Interviewer: We start with a 63-residue minibinder against a DUF86 domain-containing protein from Cyanophyceae.

Target: MSLNRDYASVLDIDKAISHIIEYVEGYDRASFFQDSKTQSAVIYQIAIIGEATKRLSQEYRTKYPEIAWSLMAGMRDKLVHDYDNLDLERIWMTVSQAIPDLSNKLKPLLDEINQSWYIPE

Starting design: MSLEEQYREVLREEREFLAEYERRAARGEITEDDSDEMYEDWGEYVMLTARLRELARRIAAAQ

Co-folded model of the target and the binder:
């Protein structure tokens, strides 16, 4: 798998993270639990993160071991196990805690991409 | 123990959790599509992340 494919996947992850942070800005747990539209929007972005992570080469994943790549790859399935039974508490903790943490951990990867001559499609 | 010591200990726990998870995956003991075990593992990882973020906030507030 090429380095350009890895870079594209990281940029897709970063874009999805930015969407989630924007969507839940100003929310707390109670307001999030009452807003099914926002719930659906973040679940869609979480699925994007999971699929983009699966596209990363194993070589690239080992370069950044502080990022929970294997756990992220199945993230959608962990949160949307049953269409009628969403784990809203787990989703809230993911978007309020894990997603901001991942955003910070991605900064060195984004710096690497910015220092390359990679042009995203 | 001090807040800084607590932070370092939880960070060590997070790193060990991720390293063990990757070793289990390399041995074929888990897969990225096995939802039941990965569901509990994701929950534990998120709780460790939340503890680190809370400790960091408390350390900053104690300056």
């Amino acid at each position: 798998m090429s380095l350009n494919r890895d870079y594209a996947s990281v940029l897709d992850i970063d874009k999805a993270i930015s969407h989630i942070i924007e969507y839940v800005e100003g929310y707390d747990r109670a307001s999030f639990f009452q807003d099914s539209k926002t719930q659906s929007a973040v679940i869609y972005q979480i699925a994007i993160i999971g699929e983009a992570t699966k596209r990363l080469s194993q070589e690239y994943r080992t370069k950044y071991p502080e990022i929970a790549w294997s756990l992220m790859a199945g993230m959608r399935d962990k949160l949307v196990h049953d269409y009628d039974n969403l784990d809203l508490e787990r989703i809230w903790m993911t978007v309020s805690q894990a997603i901001p943490d991942l955003s910070n951990k991605l900064k060195p990867l984004l710096d690497e991409i910015n220092q390359s001559w990679y042009i995203p499609e | 123990m001090s807040l800084e010591e607590q932070y370092r200990e939880v960070l060590r726990e997070e790193r060990e959790f991720l390293a063990e998870y990757e070793r289990r995956a390399a041995r074929g003991e888990i897969t990225e599509d096995d939802s039941d075990e990965m569901y509990e593992d994701w929950g534990e990882y998120v709780m460790l992340t939340a503890r680190l973020r809370e400790l960091a906030r408390r350390i900053a507030a104690a300056q």

How does the binder sit?

Designer: It lays two helices against the target. From the first, L18 and Y21 rest on target A68, S70 and L71. From the second, W42 nestles among target L71, M75, K78, R90 and A98 and hydrogen-bonds to T94, while binder V46, T49 and R53 follow the target helix from M93 to D101. These structures and the binding effects, however plausible, are computed rather than measured.

Interviewer: With G43E as the first step, does the binder hold on more firmly?

Designer: No, it is predicted to hold about as firmly, so glycine stays. The glutamate forms a salt bridge with target R90, which glycine only grazes, but binder Y39 and W42 lose contacts with that arginine. Gain and loss may cancel.

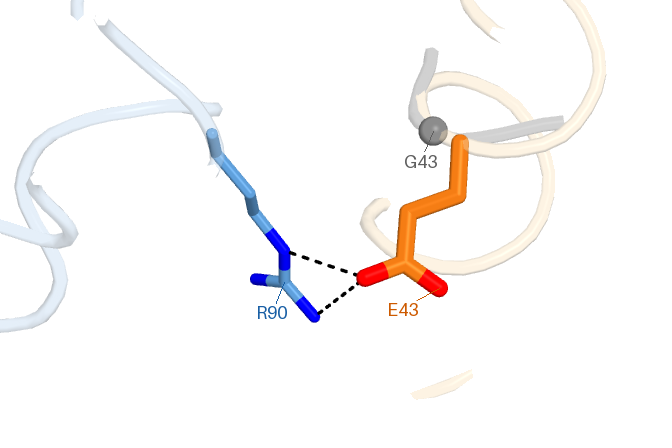
G43E near target R90, with the old side chain gray, the new one orange and target residues blue. Throughout, dashed lines are the polar contacts of just the one model drawn; some don't hold up in repeat predictions, and the text doesn't count them.

Interviewer: Would R53G be preferred over the working design?

Designer: No, the working design is predicted to bind better. The arginine hydrogen-bonds to target Q97 and lies against it and P100. With glycine, the binder cannot be placed reliably. Losing those contacts probably hurts, and glycine may also loosen the helix.

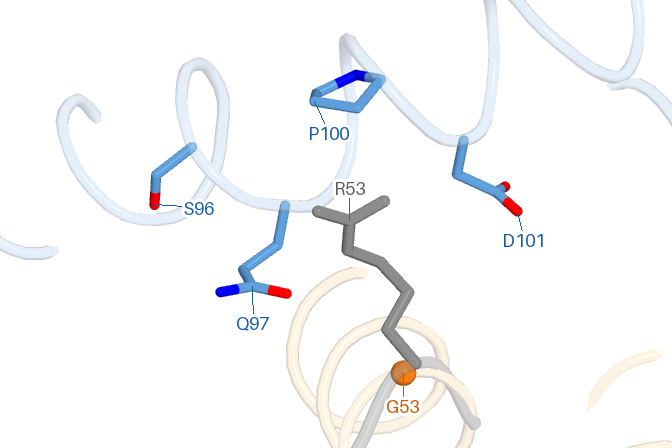
R53G with target S96, Q97, P100 and D101.

Interviewer: How does V46F compare?

Designer: It probably underperforms by a wide margin. Valine sits against target M93, and no dependable binding arrangement emerges with phenylalanine. The ring may be too large for the space.

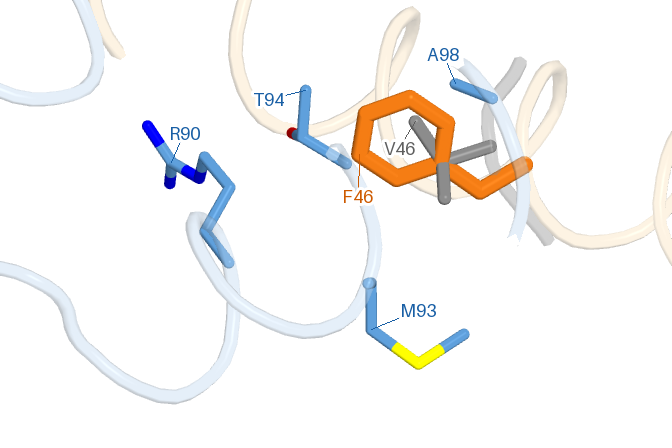
V46F with target R90, M93, T94 and A98.

Interviewer: Does T49V sacrifice binding strength?

Designer: No, predicted strength improves greatly, and this becomes the working design. Both side chains touch target D101, but valine has a methyl in place of threonine's hydroxyl. Binder V46 now reaches target A98, and binder E14 is no longer close to the like-charged target D101. A nonpolar group here probably costs less to bury.

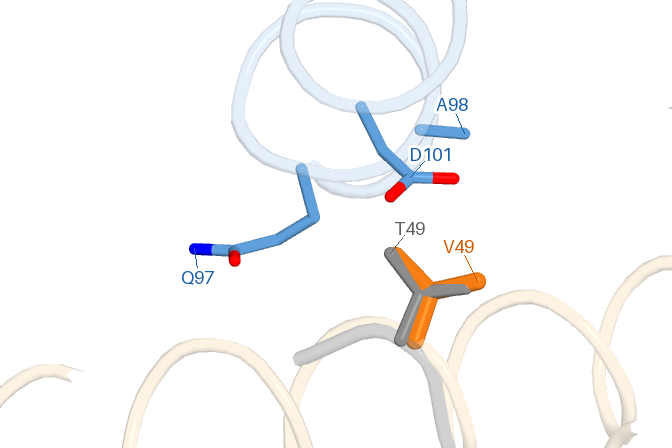
T49V with target Q97, A98 and D101.

Interviewer: Does adding S35V give a firmer hold?

Designer: No, the modelled hold is about the same, so serine stays. Serine only brushes target K78, while valine rests on both D77 and K78. Nonpolar contact with these charged residues seems to earn little.

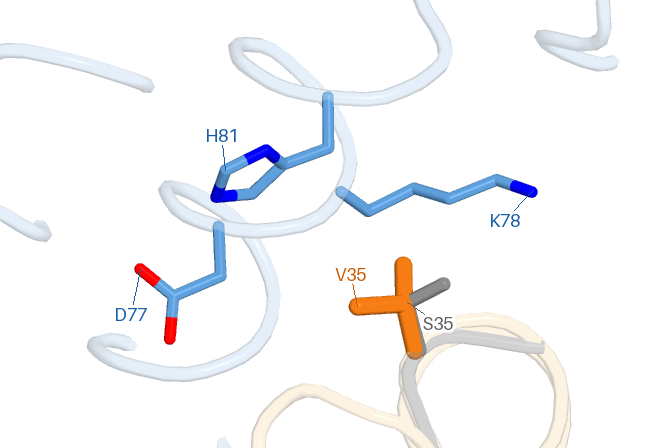
S35V with target D77, K78 and H81.

Interviewer: Is W42Y preferable for engaging the target?

Designer: No, the working design is expected to bind better. Tyrosine keeps the hydrogen bond to target T94 and still meets L71, M75 and R90, but trades packing against M72, T94 and A98 for K78 and L79. Tryptophan's double ring probably fills this largely nonpolar pocket better.

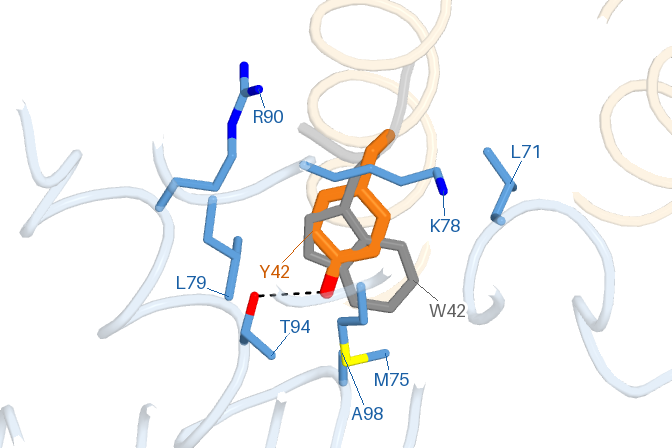
W42Y with target L71, M75, K78, L79, R90, T94 and A98.

Interviewer: How does E22M measure up?

Designer: It probably matches the working design, and is not kept. Glutamate hydrogen-bonds to the side chain and backbone of target S70, whereas methionine leans on target P65. Either the new contact compensates or those bonds are worth little.

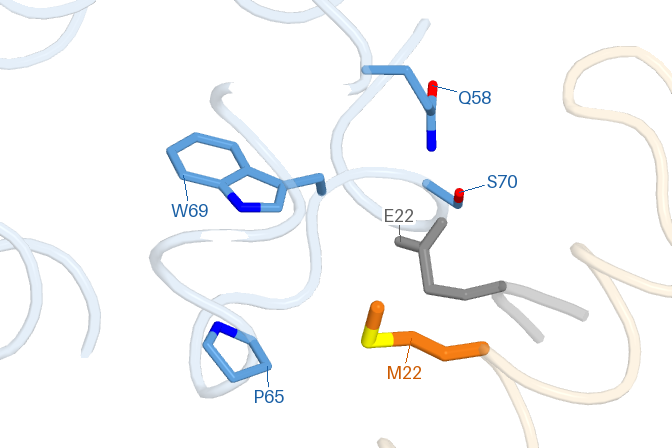
E22M with target Q58, P65, W69 and S70.

Interviewer: Does E40Y cost any strength?

Designer: No, computed strength is preserved, though without a gain glutamate stays. Its salt bridge to target R90 disappears in the variant, and tyrosine finds no lasting contact. That bridge may add little, as is common where water competes for the charges.

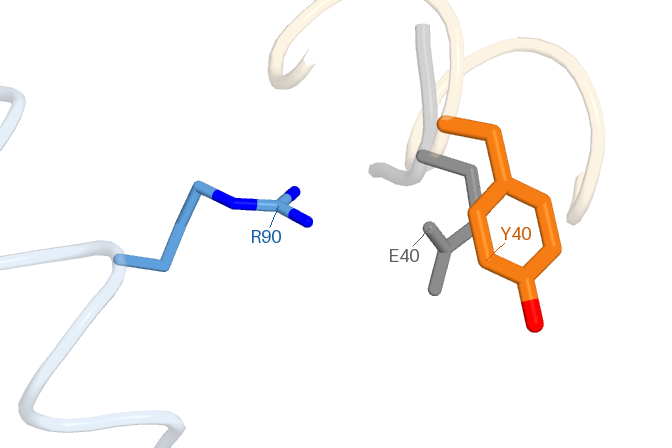
E40Y with target R90.

Interviewer: Would L18K tighten the grip?

Designer: No, the predicted grip is much the same, and leucine stays. Lysine's long chain keeps leucine's contacts with target E66 and A68, and it adds a hydrogen bond to the E66 backbone. Its charge lies near target K105, which may offset that bond.

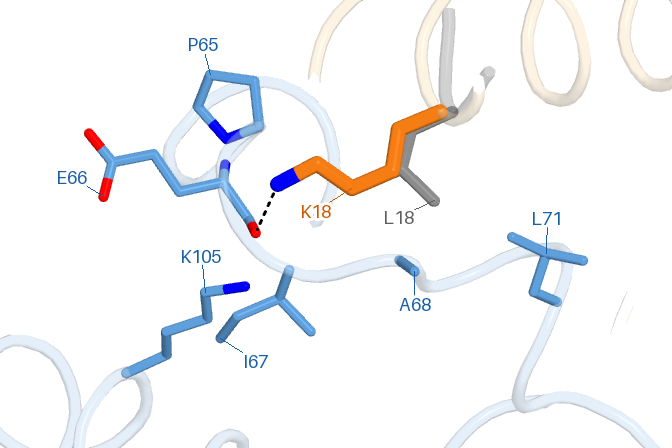
L18K with target residues including E66, A68 and K105.

Interviewer: Would E22V be favored over the working design?

Designer: No, neither is predicted to bind better, so nothing changes. Valine gives up the hydrogen bonds to target S70 and makes no consistent contact of its own, while binder E32 settles against that serine. This suggests the bonds are dispensable.

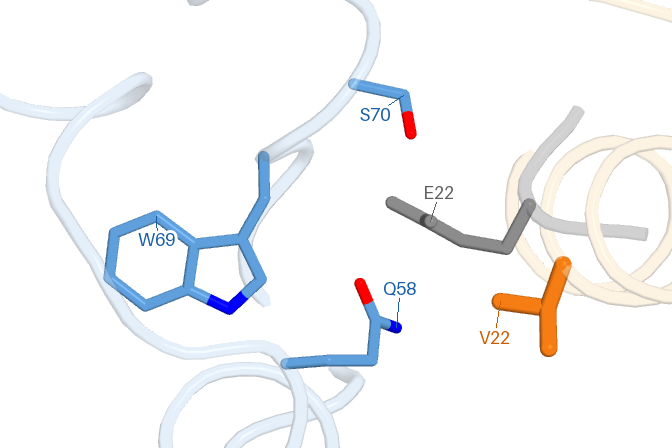
E22V with target Q58, W69 and S70.

Interviewer: What is the effect of A50Y?

Designer: It probably performs on a par with the working design, so alanine stays. Tyrosine keeps alanine's contact with target Q97 and extends to M93. There appears to be room for a ring here, but no reward.

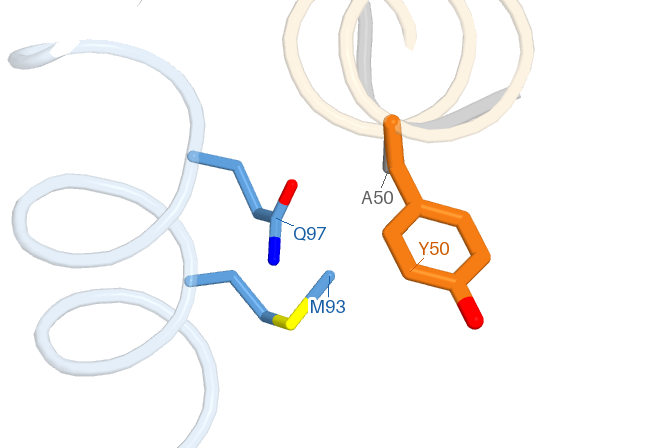
A50Y with target M93 and Q97.

Interviewer: Does W42H give up binding strength?

Designer: Yes, the predicted loss is large. Tryptophan spans the target pocket from L71 to A98, whereas the histidine variant has no trustworthy placement. Histidine can hydrogen-bond, but is probably too small and polar to replace that packing.

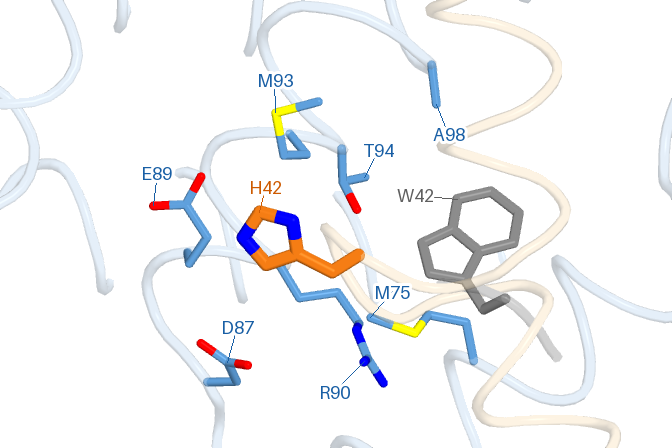
W42H, laid onto the earlier design's pose, with target residues including M75, R90, T94 and A98.

Interviewer: With E22N, does the binder hold more firmly?

Designer: No, about as firmly in the prediction, and glutamate stays. Asparagine loses the bonds to target S70 and only skims P65, while contacts shift around binder D36, M38 and Y39. With methionine and valine also neutral, this position looks tolerant.

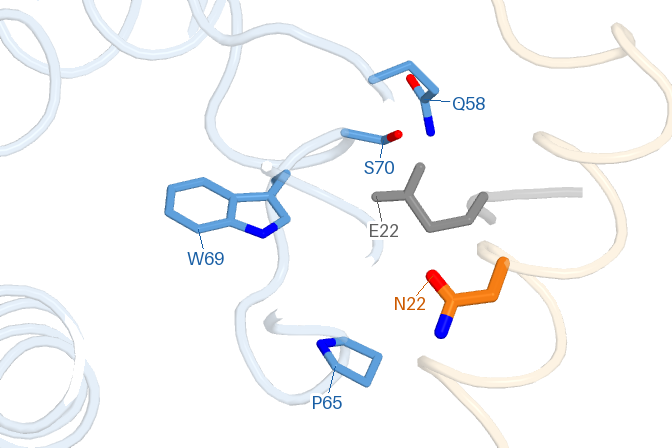
E22N with target Q58, P65, W69 and S70.

Interviewer: Is E40W a better choice than the working design?

Designer: No, neither has a predicted edge, so it is set aside. Tryptophan replaces the salt bridge to target R90 with a glancing touch, and neighboring contacts are both gained and lost. Like tyrosine, it seems to find no pocket here.

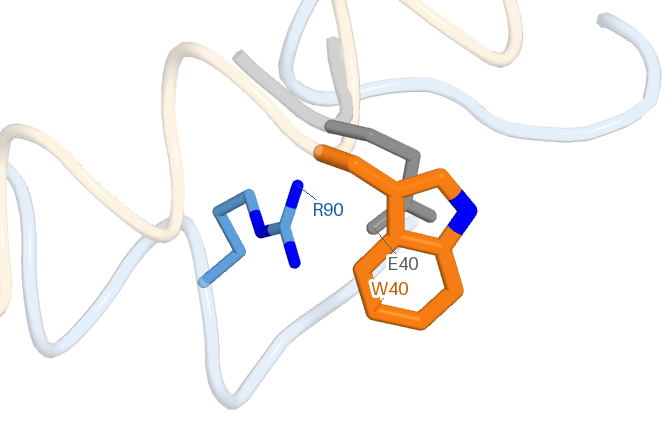
E40W with target R90.

Interviewer: How does W42I fare?

Designer: It probably falls far short of the working design. Isoleucine scarcely reaches target L71, M75 and T94, and cannot make tryptophan's hydrogen bond. Taken with tyrosine and histidine, this suggests the pocket needs a large, flat side chain, and that being hydrophobic is not enough.

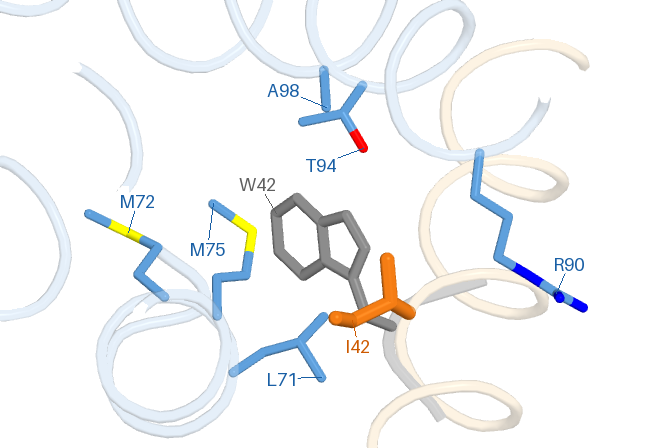
W42I with target L71, M72, M75, R90, T94 and A98.

Interviewer: Is strength sacrificed with Y21V?

Designer: No, predicted strength improves, and the substitution joins T49V in the working design. Tyrosine covers target S70 and L71. Valine keeps only the L71 contact, and binder M38 now meets target S70. The smaller side chain may let its neighbors fit more comfortably.

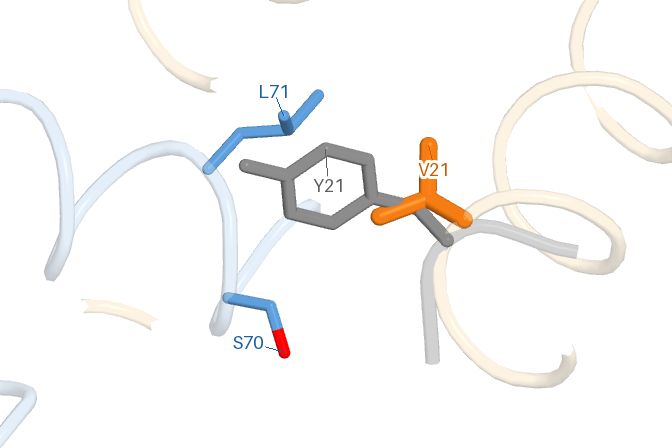
Y21V with target S70 and L71.

Interviewer: Does A25K make the hold firmer?

Designer: Yes, the modelled hold is firmer, so it is carried forward too. Alanine has no stable contact, while lysine reaches target S70, lying against it and hydrogen-bonding to it. That apparently outweighs the nearby positive charge of target R61 and the loss of binder M38's contact with the serine.

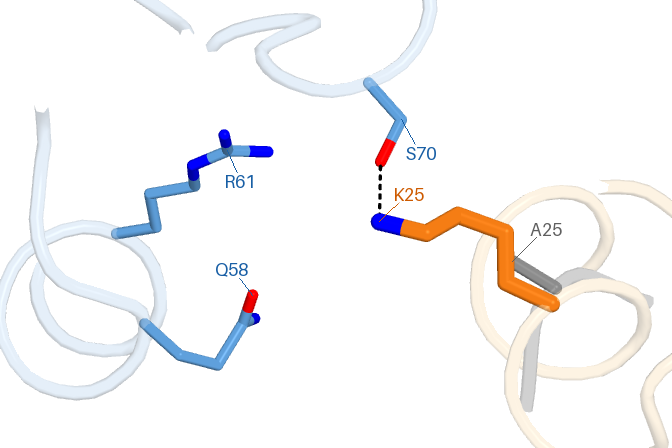
A25K with target Q58, R61 and S70.

Interviewer: Would E32Q be preferred over this working design?

Designer: No, the working design is predicted to bind better. From the binder's loop, glutamate forms a salt bridge with target R61 and rests on S70 and A73. Glutamine, similar in size but neutral, only grazes target A73 and D77, and binder S35 and M38 lose contacts too. The charge probably holds the loop in place.

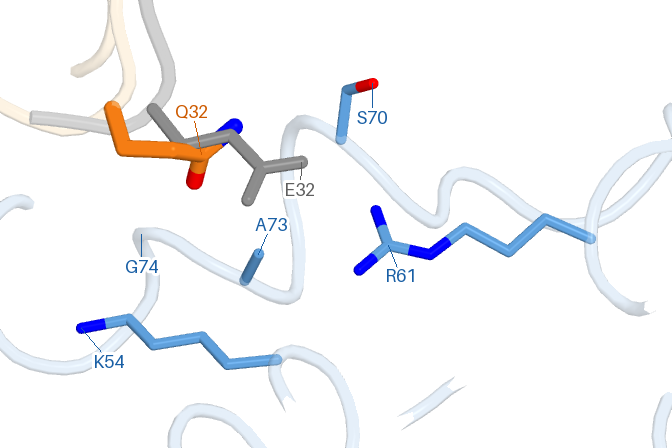
E32Q with target K54, R61, S70, A73 and G74.

Interviewer: Which design comes out best overall?

Designer: Y21V/A25K/T49V, which is predicted to bind far better than the start, with a confidently modelled interface.

Final design: MSLEEQYREVLREEREFLAEVERRKARGEITEDDSDEMYEDWGEYVMLVARLRELARRIAAAQ

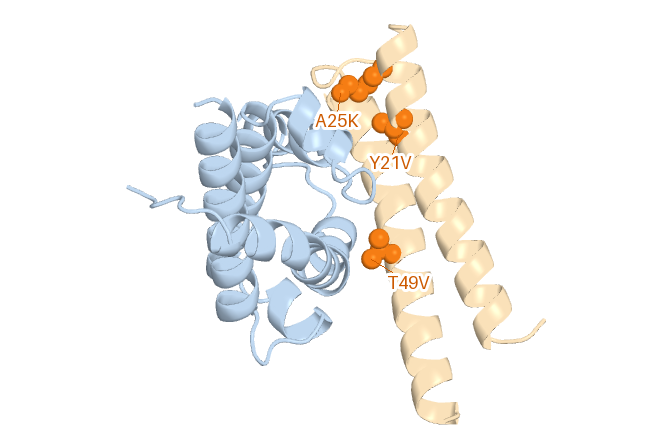
The whole final complex, with the target pale blue, the binder pale orange and the Y21V/A25K/T49V side chains as orange spheres.

Interviewer: What does this target want from a binder?

Designer: The predictions favor tryptophan at binder position 42, filling the pocket around target L71, M75 and A98 and bonding to T94. They favor compact, nonpolar valines at binder positions 21, 46 and 49, with the largest gain at 49. Around these, they favor polar side chains that reach a partner: binder K25 to target S70, binder E32 to target R61 and binder R53 to target Q97. Binder Y39 and Y45 also lie in the interface, though no step tests them.

Binder positions 18, 22, 35, 40, 43 and 50 accept the substitutions tried without benefit, so an extra contact or salt bridge does not by itself improve predicted binding. The changes to avoid, on these predictions, are a smaller side chain at 42, a bulky ring at 46, glycine at 53 and loss of the negative charge at 32.